Residue replacements in a minibinder against glutaredoxin

A proline in a helix of glutaredoxin was the landmark of this site, with several binder side chains gathered around its ring. The binder was a helical protein of 82 residues. All structures and binding effects described here were inferred by computation, not observed.

Target sequence: MTSVVIVEREGCSDCANANDLLERIQQERRDLTVRHVQAADPLGRTIIAELSAVEVPVVLVNGHYVAQGAISESLLRERIGSTGHAVDDRTPEYRSKRPHDQDHHCDACNEMS

Starting binder: PSLRDRIAFFRGLPPDEQVMRSKRAIAYMARDVREVFIGESDRERIRRLALNVLRNYAELFGLSRGATIGEFVRGLRRKLAQ

In silico complex, binder last:
């Protein structure tokens, strides 16, 4: 199961193009889920701020930022898990750690709970 | 009921009930955040993002007694720190 989140707005041609790409990929892969989030919605504004995005659409695949604005088809397919890249098979990062190396719990944060 | 109506009702509740409802609201927003950032296990990041979603709700819908967004968020954080 591959999860895609697209943060978008109405009247955005780059958003329409990205959605057309996602729709075509979704026809090829039935395990693709796409969640549409409006940029003006409270969740959309939070995502944009967290990723320091400056334009729409903003695309995440499996919780990770991919691109914003005019999105390359080849980049999107690669990040969604298009097969055939031997270089990716050689990268030990596929077993990589999550960024939890800054797992700090401050006493003040615990007090806020 | 709208989010505005829920916030107005919230401000009239006893302090203990405000704490319980605040934790519930944060839990709802944290669920949305986890669906976006699938695989994120840093609870503090998820909580921070959930609080930001709540702040954006308050800002967009004007849901306070004329208090600023910062006053609303600070009040929630103080209640949740107990």

That proline, target P42, was met by V53, N56, Y57 and L60 from the binder's third helix. Binder V36 and F37 lay against a largely nonpolar patch that included target V5, L43, I47 and L60. Salt bridges joined binder D32 and E35 to target R35, binder R45 and R48 to target E50, and binder E59 to target R45. Every replacement was made in the binder, and each mutant was compared with the current lead, at first the starting design.

A50->G replaced an alanine in the third helix that had no lasting contact with the target. The replacement sharply lowered predicted affinity, and the mutant could not be placed on the target with confidence. Glycine makes a backbone more flexible, so it may have weakened the helix that carried much of the binding face.

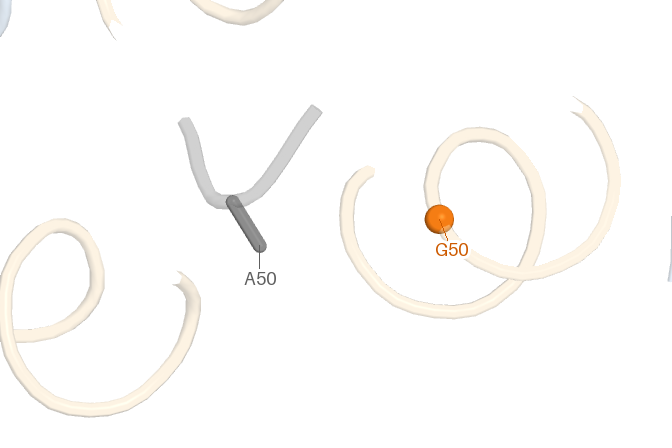
A50->G, with no target residue close enough to draw; in the close-ups the old side chain is gray, the new one orange and target residues blue. The close-ups each come from a single predicted structure, whose polar contacts are dashed; some don't hold up in repeat predictions, and the text doesn't count them.

A81->V changed a residue in the fourth helix that did not engage the target. Predicted affinity for this mutant stayed about the same. Valine made no contact either, which probably explained why its extra bulk mattered little.

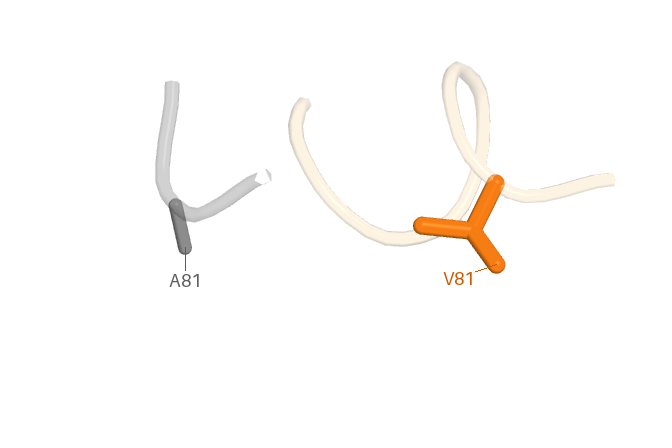
A81->V, with no target residue in range.

N56->M replaced an asparagine that hydrogen-bonded to target T46 and the backbone of P42, while resting against P42 and target R45. As a result, much of the predicted affinity was lost, and no reliable pose emerged. Methionine is longer and lacks the amide, so it likely could not reproduce this combination of close fit and hydrogen bonding.

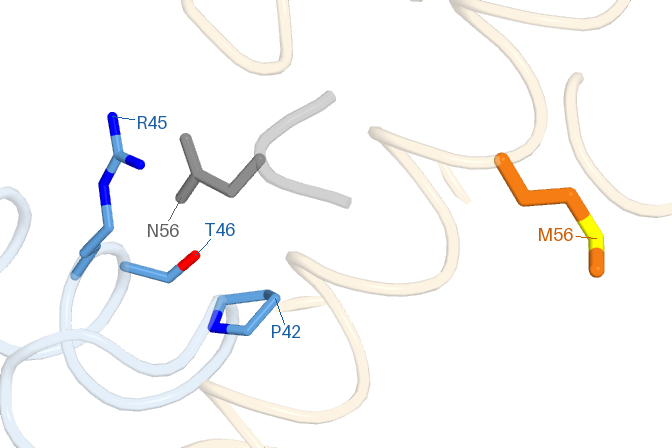
N56->M overlaid on the earlier pose, beside target P42, R45 and T46.

A58->L + L60->M + R65->E altered two positions without target contacts and a leucine that lay against target P42 and R45. Together they lowered predicted affinity greatly. M60 kept only P42, and L58 and E65 touched nothing. The pose shifted, bringing binder R31 near the like charge of target R35 and separating binder V36, F37 and L49 from target I47, L60 and T46, respectively. Poorer packing and repulsion plausibly contributed, but no single replacement could be blamed.

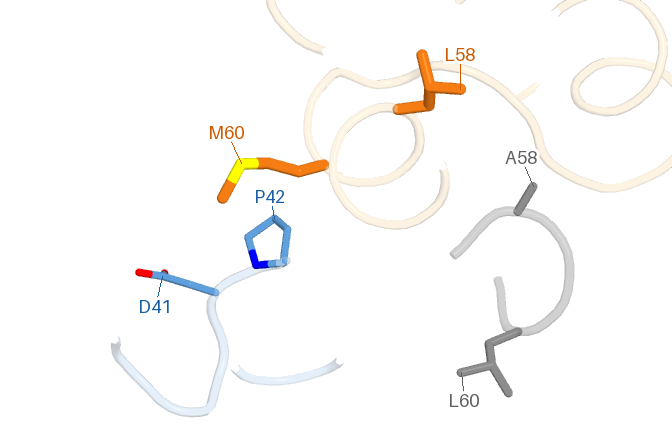
L60->M and A58->L, shown with target D41 and P42.

F37->I replaced a loop phenylalanine that rested on target E50 and L60. Predicted affinity went down steeply, and the model settled on no trustworthy complex. Isoleucine is also hydrophobic, so the result suggested a need for the reach or flat shape of the ring, which a side chain branched near the backbone lacks.

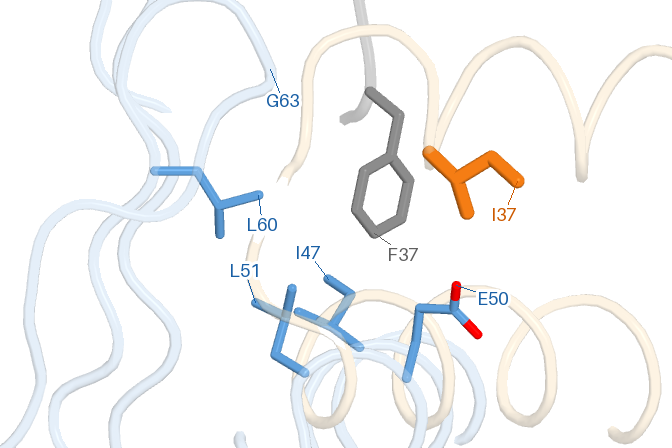
F37->I overlaid on the earlier pose, among target I47, E50, L51, L60 and G63.

D32->E + I38->P + E44->R involved an aspartate that paired with target R35 and touched L43, a loop isoleucine that only grazed target S3, N62 and G63, and a third-helix glutamate with no partner on the target. With these replacements, predicted affinity was gained. E32 kept the salt bridge, P38 settled against target N62, binder F37 picked up target G63, and R44 made no contact. Proline may have steadied the loop in a useful shape, although its effect was not isolated. This mutant became the current lead, and all three replacements were carried forward.

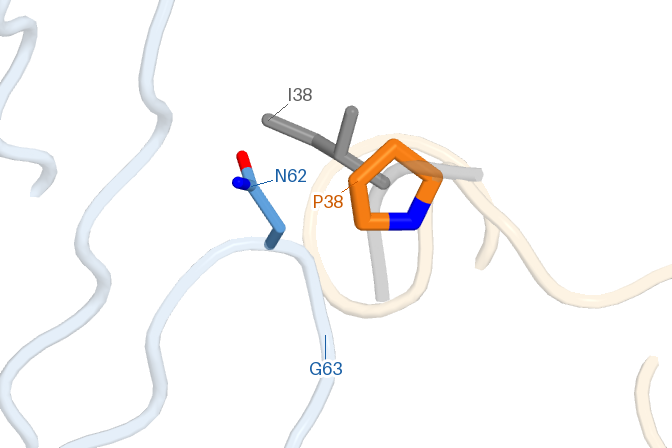
I38->P next to target N62 and G63.

E32->F + R48->A + L60->A replaced side chains that formed salt bridges with target R35 and E50 and packed against P42, respectively. The combination left predicted affinity essentially unchanged. F32 just brushed target R35 and L43, neither alanine made contact, and in a shifted pose binder L49 left target T46. Binder E35, R45 and the remaining residues around P42 may have provided enough backup. The current lead was kept.

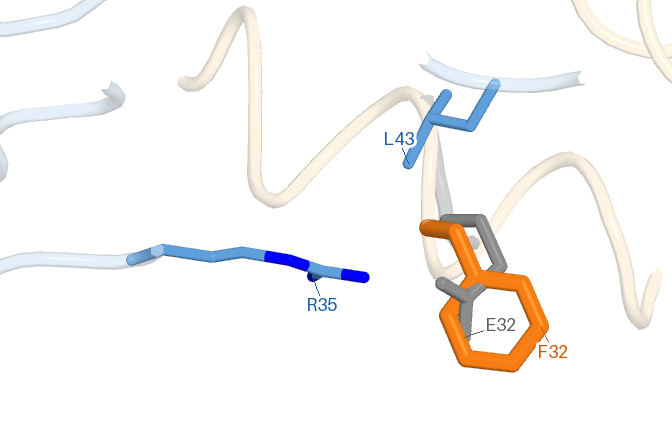
E32->F beside target R35 and L43.

P14->S changed a loop proline that was not part of the interface. Predicted affinity for the mutant held level. Serine did not reach the target either, and any added flexibility in this loop appeared harmless.

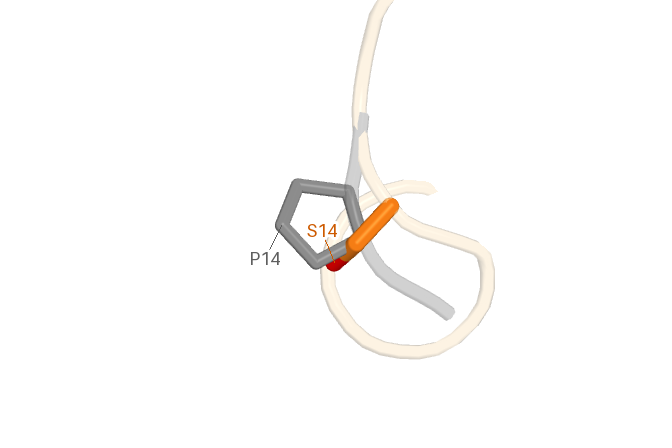
P14->S, with no target residue near enough to show.

A27->Y replaced a second-helix alanine with no regular target contact. Predicted affinity was neither appreciably gained nor lost. The tyrosine found no steady partner, so its large ring apparently had room but added nothing to the interface.

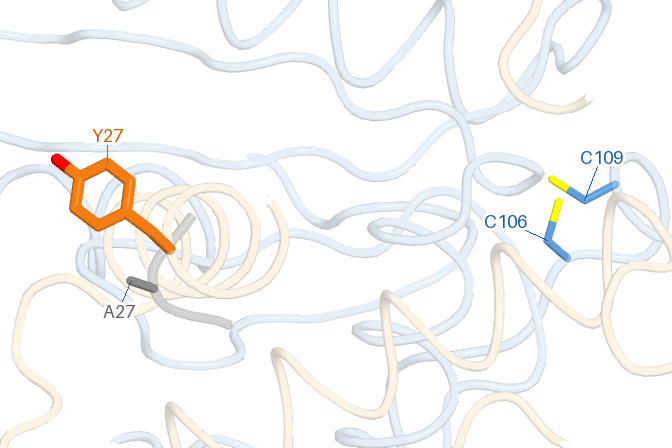
A27->Y, shown with target C106 and C109.

R31->Y + R34->Y + E59->A replaced two second-helix arginines that had no stable target contacts, along with the glutamate paired with target R45. This set cut predicted affinity severely and left the binding pose uncertain. Losing the salt bridge or crowding the helix with aromatic rings could have contributed, but the effects could not be separated.

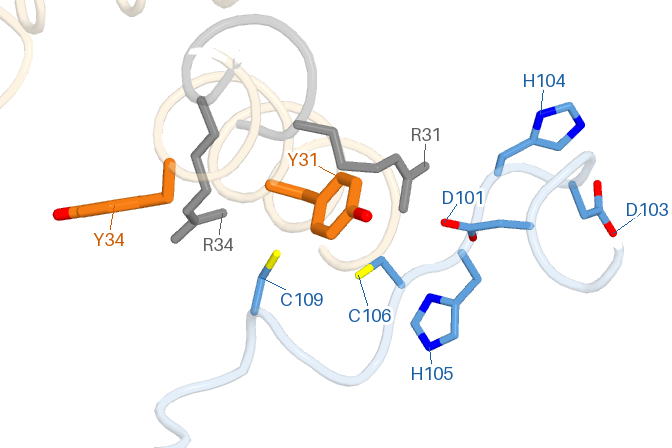
R34->Y and R31->Y overlaid on the earlier pose, with target D101, D103, H104, H105, C106 and C109.

R43->S changed an arginine in the binder's third helix that did not hold on to the target. Predicted affinity stayed where it was. Serine was likewise unengaged, suggesting that neither length nor positive charge was needed here.

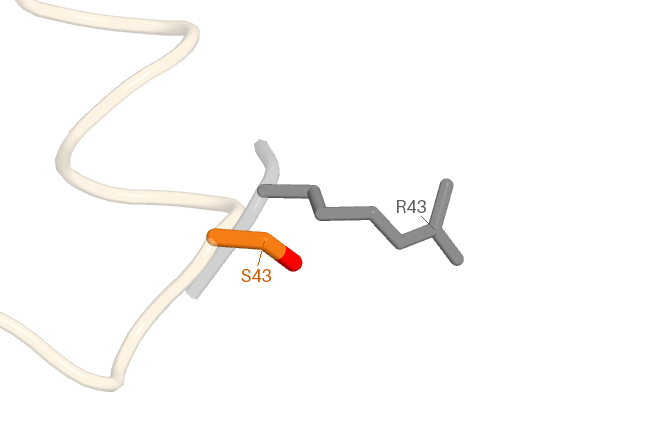
R43->S, with no target residue within drawing distance.

Y28->H + R31->Y + E32->L altered three second-helix residues, of which only E32 had a target contact, its salt bridge to R35. A large amount of predicted affinity was lost. None of the new side chains engaged the target, the pose moved, and binder R45 no longer packed against target E50. The missing bridge seemed an insufficient reason, since the mutant carrying F32 had tolerated its loss. R31->Y had now appeared in two poor mutants, but never alone.

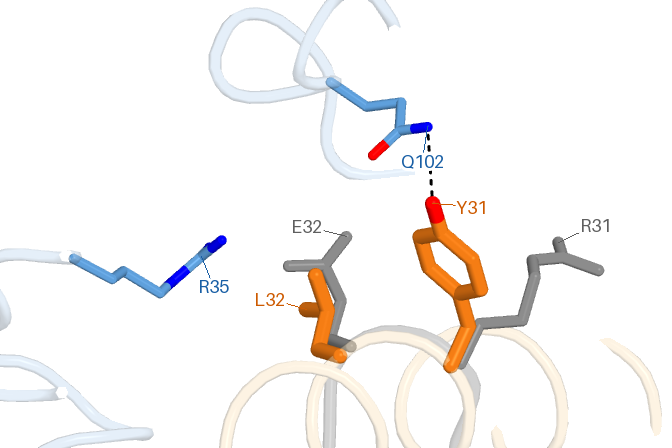
R31->Y and E32->L, shown with target R35 and Q102.

E59->D shortened the third-helix acid that paired with target R45. This kept predicted affinity about the same. Aspartate lost the bridge, while new contacts appeared near the target's C-terminus: binder L3 against C109, and hydrogen bonds from binder R21 to the E111 backbone and binder Y28 to D107. Either the bridge was worth little or these distant contacts offset its loss.

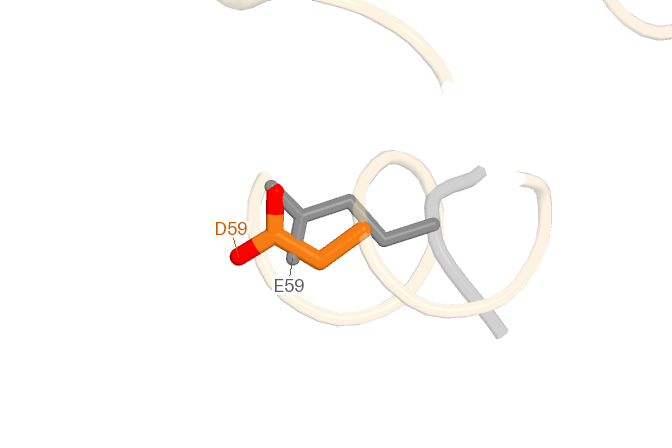
E59->D, with no target residue close enough to appear.

E32->M exchanged the glutamate paired with target R35 for an uncharged side chain. Predicted affinity for this mutant hardly moved. Methionine lay against target L43 instead. As a single replacement, it indicated that position 32 did not require a charge, perhaps because binder E35 could still serve the arginine.

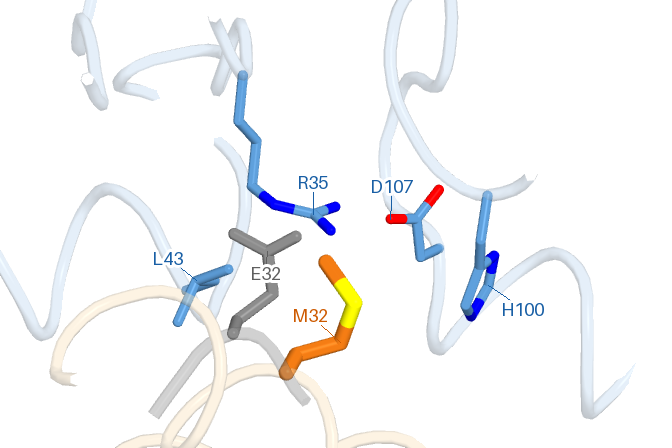
E32->M, shown with target R35, L43, H100 and D107.

R24->Y + V36->T + R45->N replaced a second-helix arginine without target contacts, the valine nestled among target V5, L43 and I47, and the arginine that both leaned on and paired with target E50. Predicted affinity was largely lost, with no dependable pose. Threonine would put a hydroxyl into a nonpolar patch, and asparagine could not form the salt bridge. Both were plausible causes, though neither was tested alone.

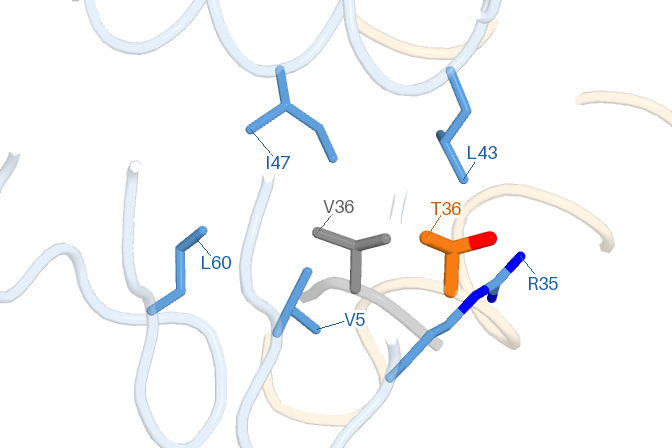
V36->T overlaid on the earlier pose, among target V5, R35, L43, I47 and L60.

E35->K + L49->V + E59->Y changed the acids paired with target R35 and R45, and a third-helix leucine lying on target T46 and E50. The three lowered predicted affinity drastically, and no convincing placement was found. Lysine would face the positive charge of R35, and valine would have less reach than leucine, but the share of each replacement remained unknown.

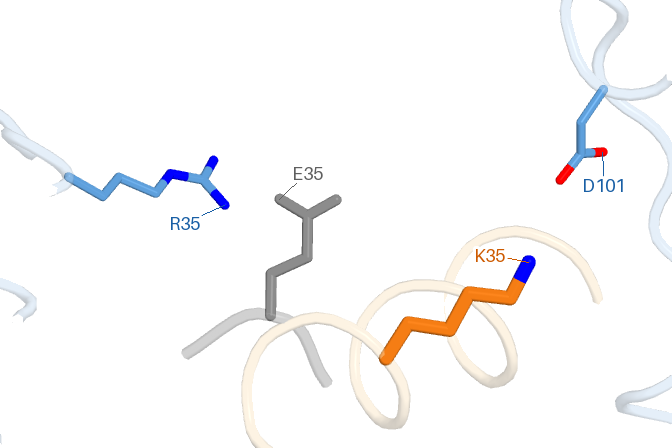
E35->K overlaid on the earlier pose, with target R35 and D101.

E35->S replaced, by itself, the second-helix glutamate that paired with target R35. Predicted affinity stayed roughly constant. Serine hydrogen-bonded to the same arginine, so a neutral polar partner seemed sufficient, at least with binder E32 still present.

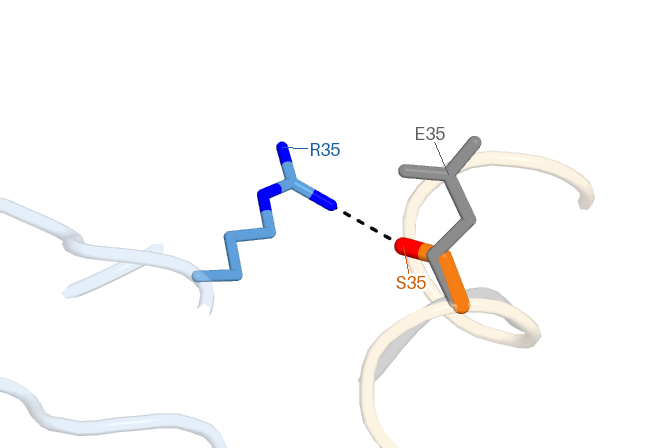
E35->S facing target R35.

K23->E reversed the charge of a second-helix residue that had no persistent target contact. As a result, a great deal of predicted affinity was gained. The pose shifted, yet E23 had no steady partner either, so the contacts did not explain the gain. Reducing the positive charge on this arginine-rich binder may have acted indirectly on its fold or orientation. The mutant became the current lead, and E23 was retained.

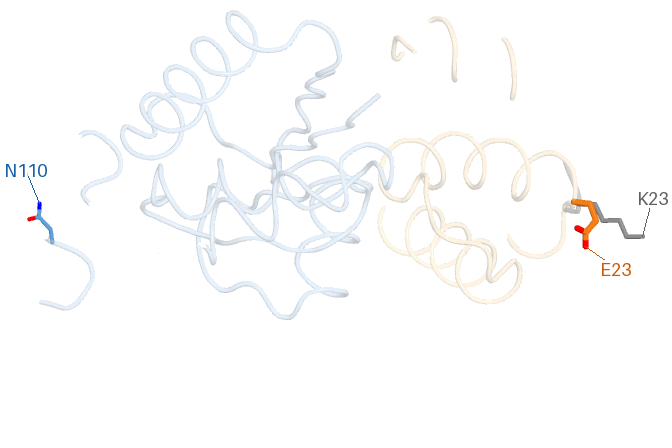
K23->E, shown with target N110.

L49->K replaced the third-helix leucine that, in the current lead, rested on target E50. This plainly lowered predicted affinity. Lysine kept that packing and formed a salt bridge to E50, but binder R45 lost its own bridge to the same residue. The two positive side chains probably competed for one carboxylate, so the new bridge merely displaced an old one. Leucine was kept.

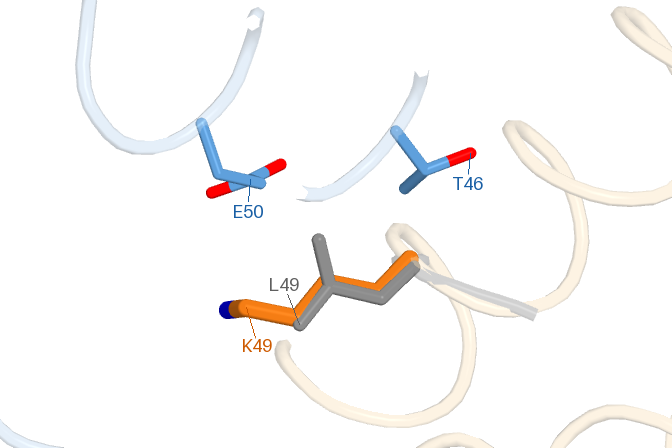
L49->K beside target T46 and E50.

The best design overall was the lead carrying K23->E + D32->E + I38->P + E44->R. It had a confidently modelled interface and was predicted to bind far better than the starting design.

Final binder: PSLRDRIAFFRGLPPDEQVMRSERAIAYMAREVREVFPGESDRRRIRRLALNVLRNYAELFGLSRGATIGEFVRGLRRKLAQ

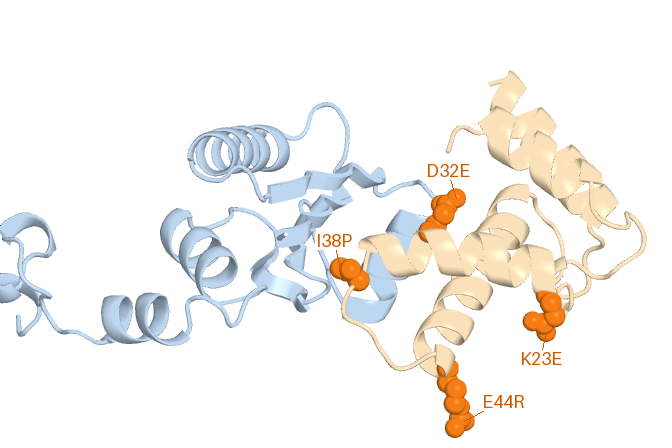
The final complex, with the target pale blue, the binder pale orange and side chains that differ from the start as orange spheres.

Taken together, the predictions favored a close nonpolar fit supported by a few polar contacts. Around target P42, L43 and T46, the final binder used V53, N56, Y57 and L60, with the small amide of N56 hydrogen-bonding to T46 and strongly preferred over methionine. The neighboring patch was served by hydrophobic V36 against target V5, L43 and I47, and by aromatic F37 against target L60 and G63. Binder P38 beside target N62 was part of a favorable combination.

At the charged edges, the predictions favored binder R45 paired with target E50 and an uncharged leucine at binder position 49, while target R35 accepted an acid or a small hydrogen-bonding residue at position 35. The bridges from binder positions 32, 48 and 59 could each be lost in at least one mutant at little predicted cost. Away from direct contact, glutamate at 23 and alanine at 50 were preferred. The clearest things to avoid were glycine at 50, isoleucine at 37, methionine at 56 and lysine at 49. A polar residue at 36, a positive charge at 35 and tyrosine at 31 were also suspect, though only from combined replacements.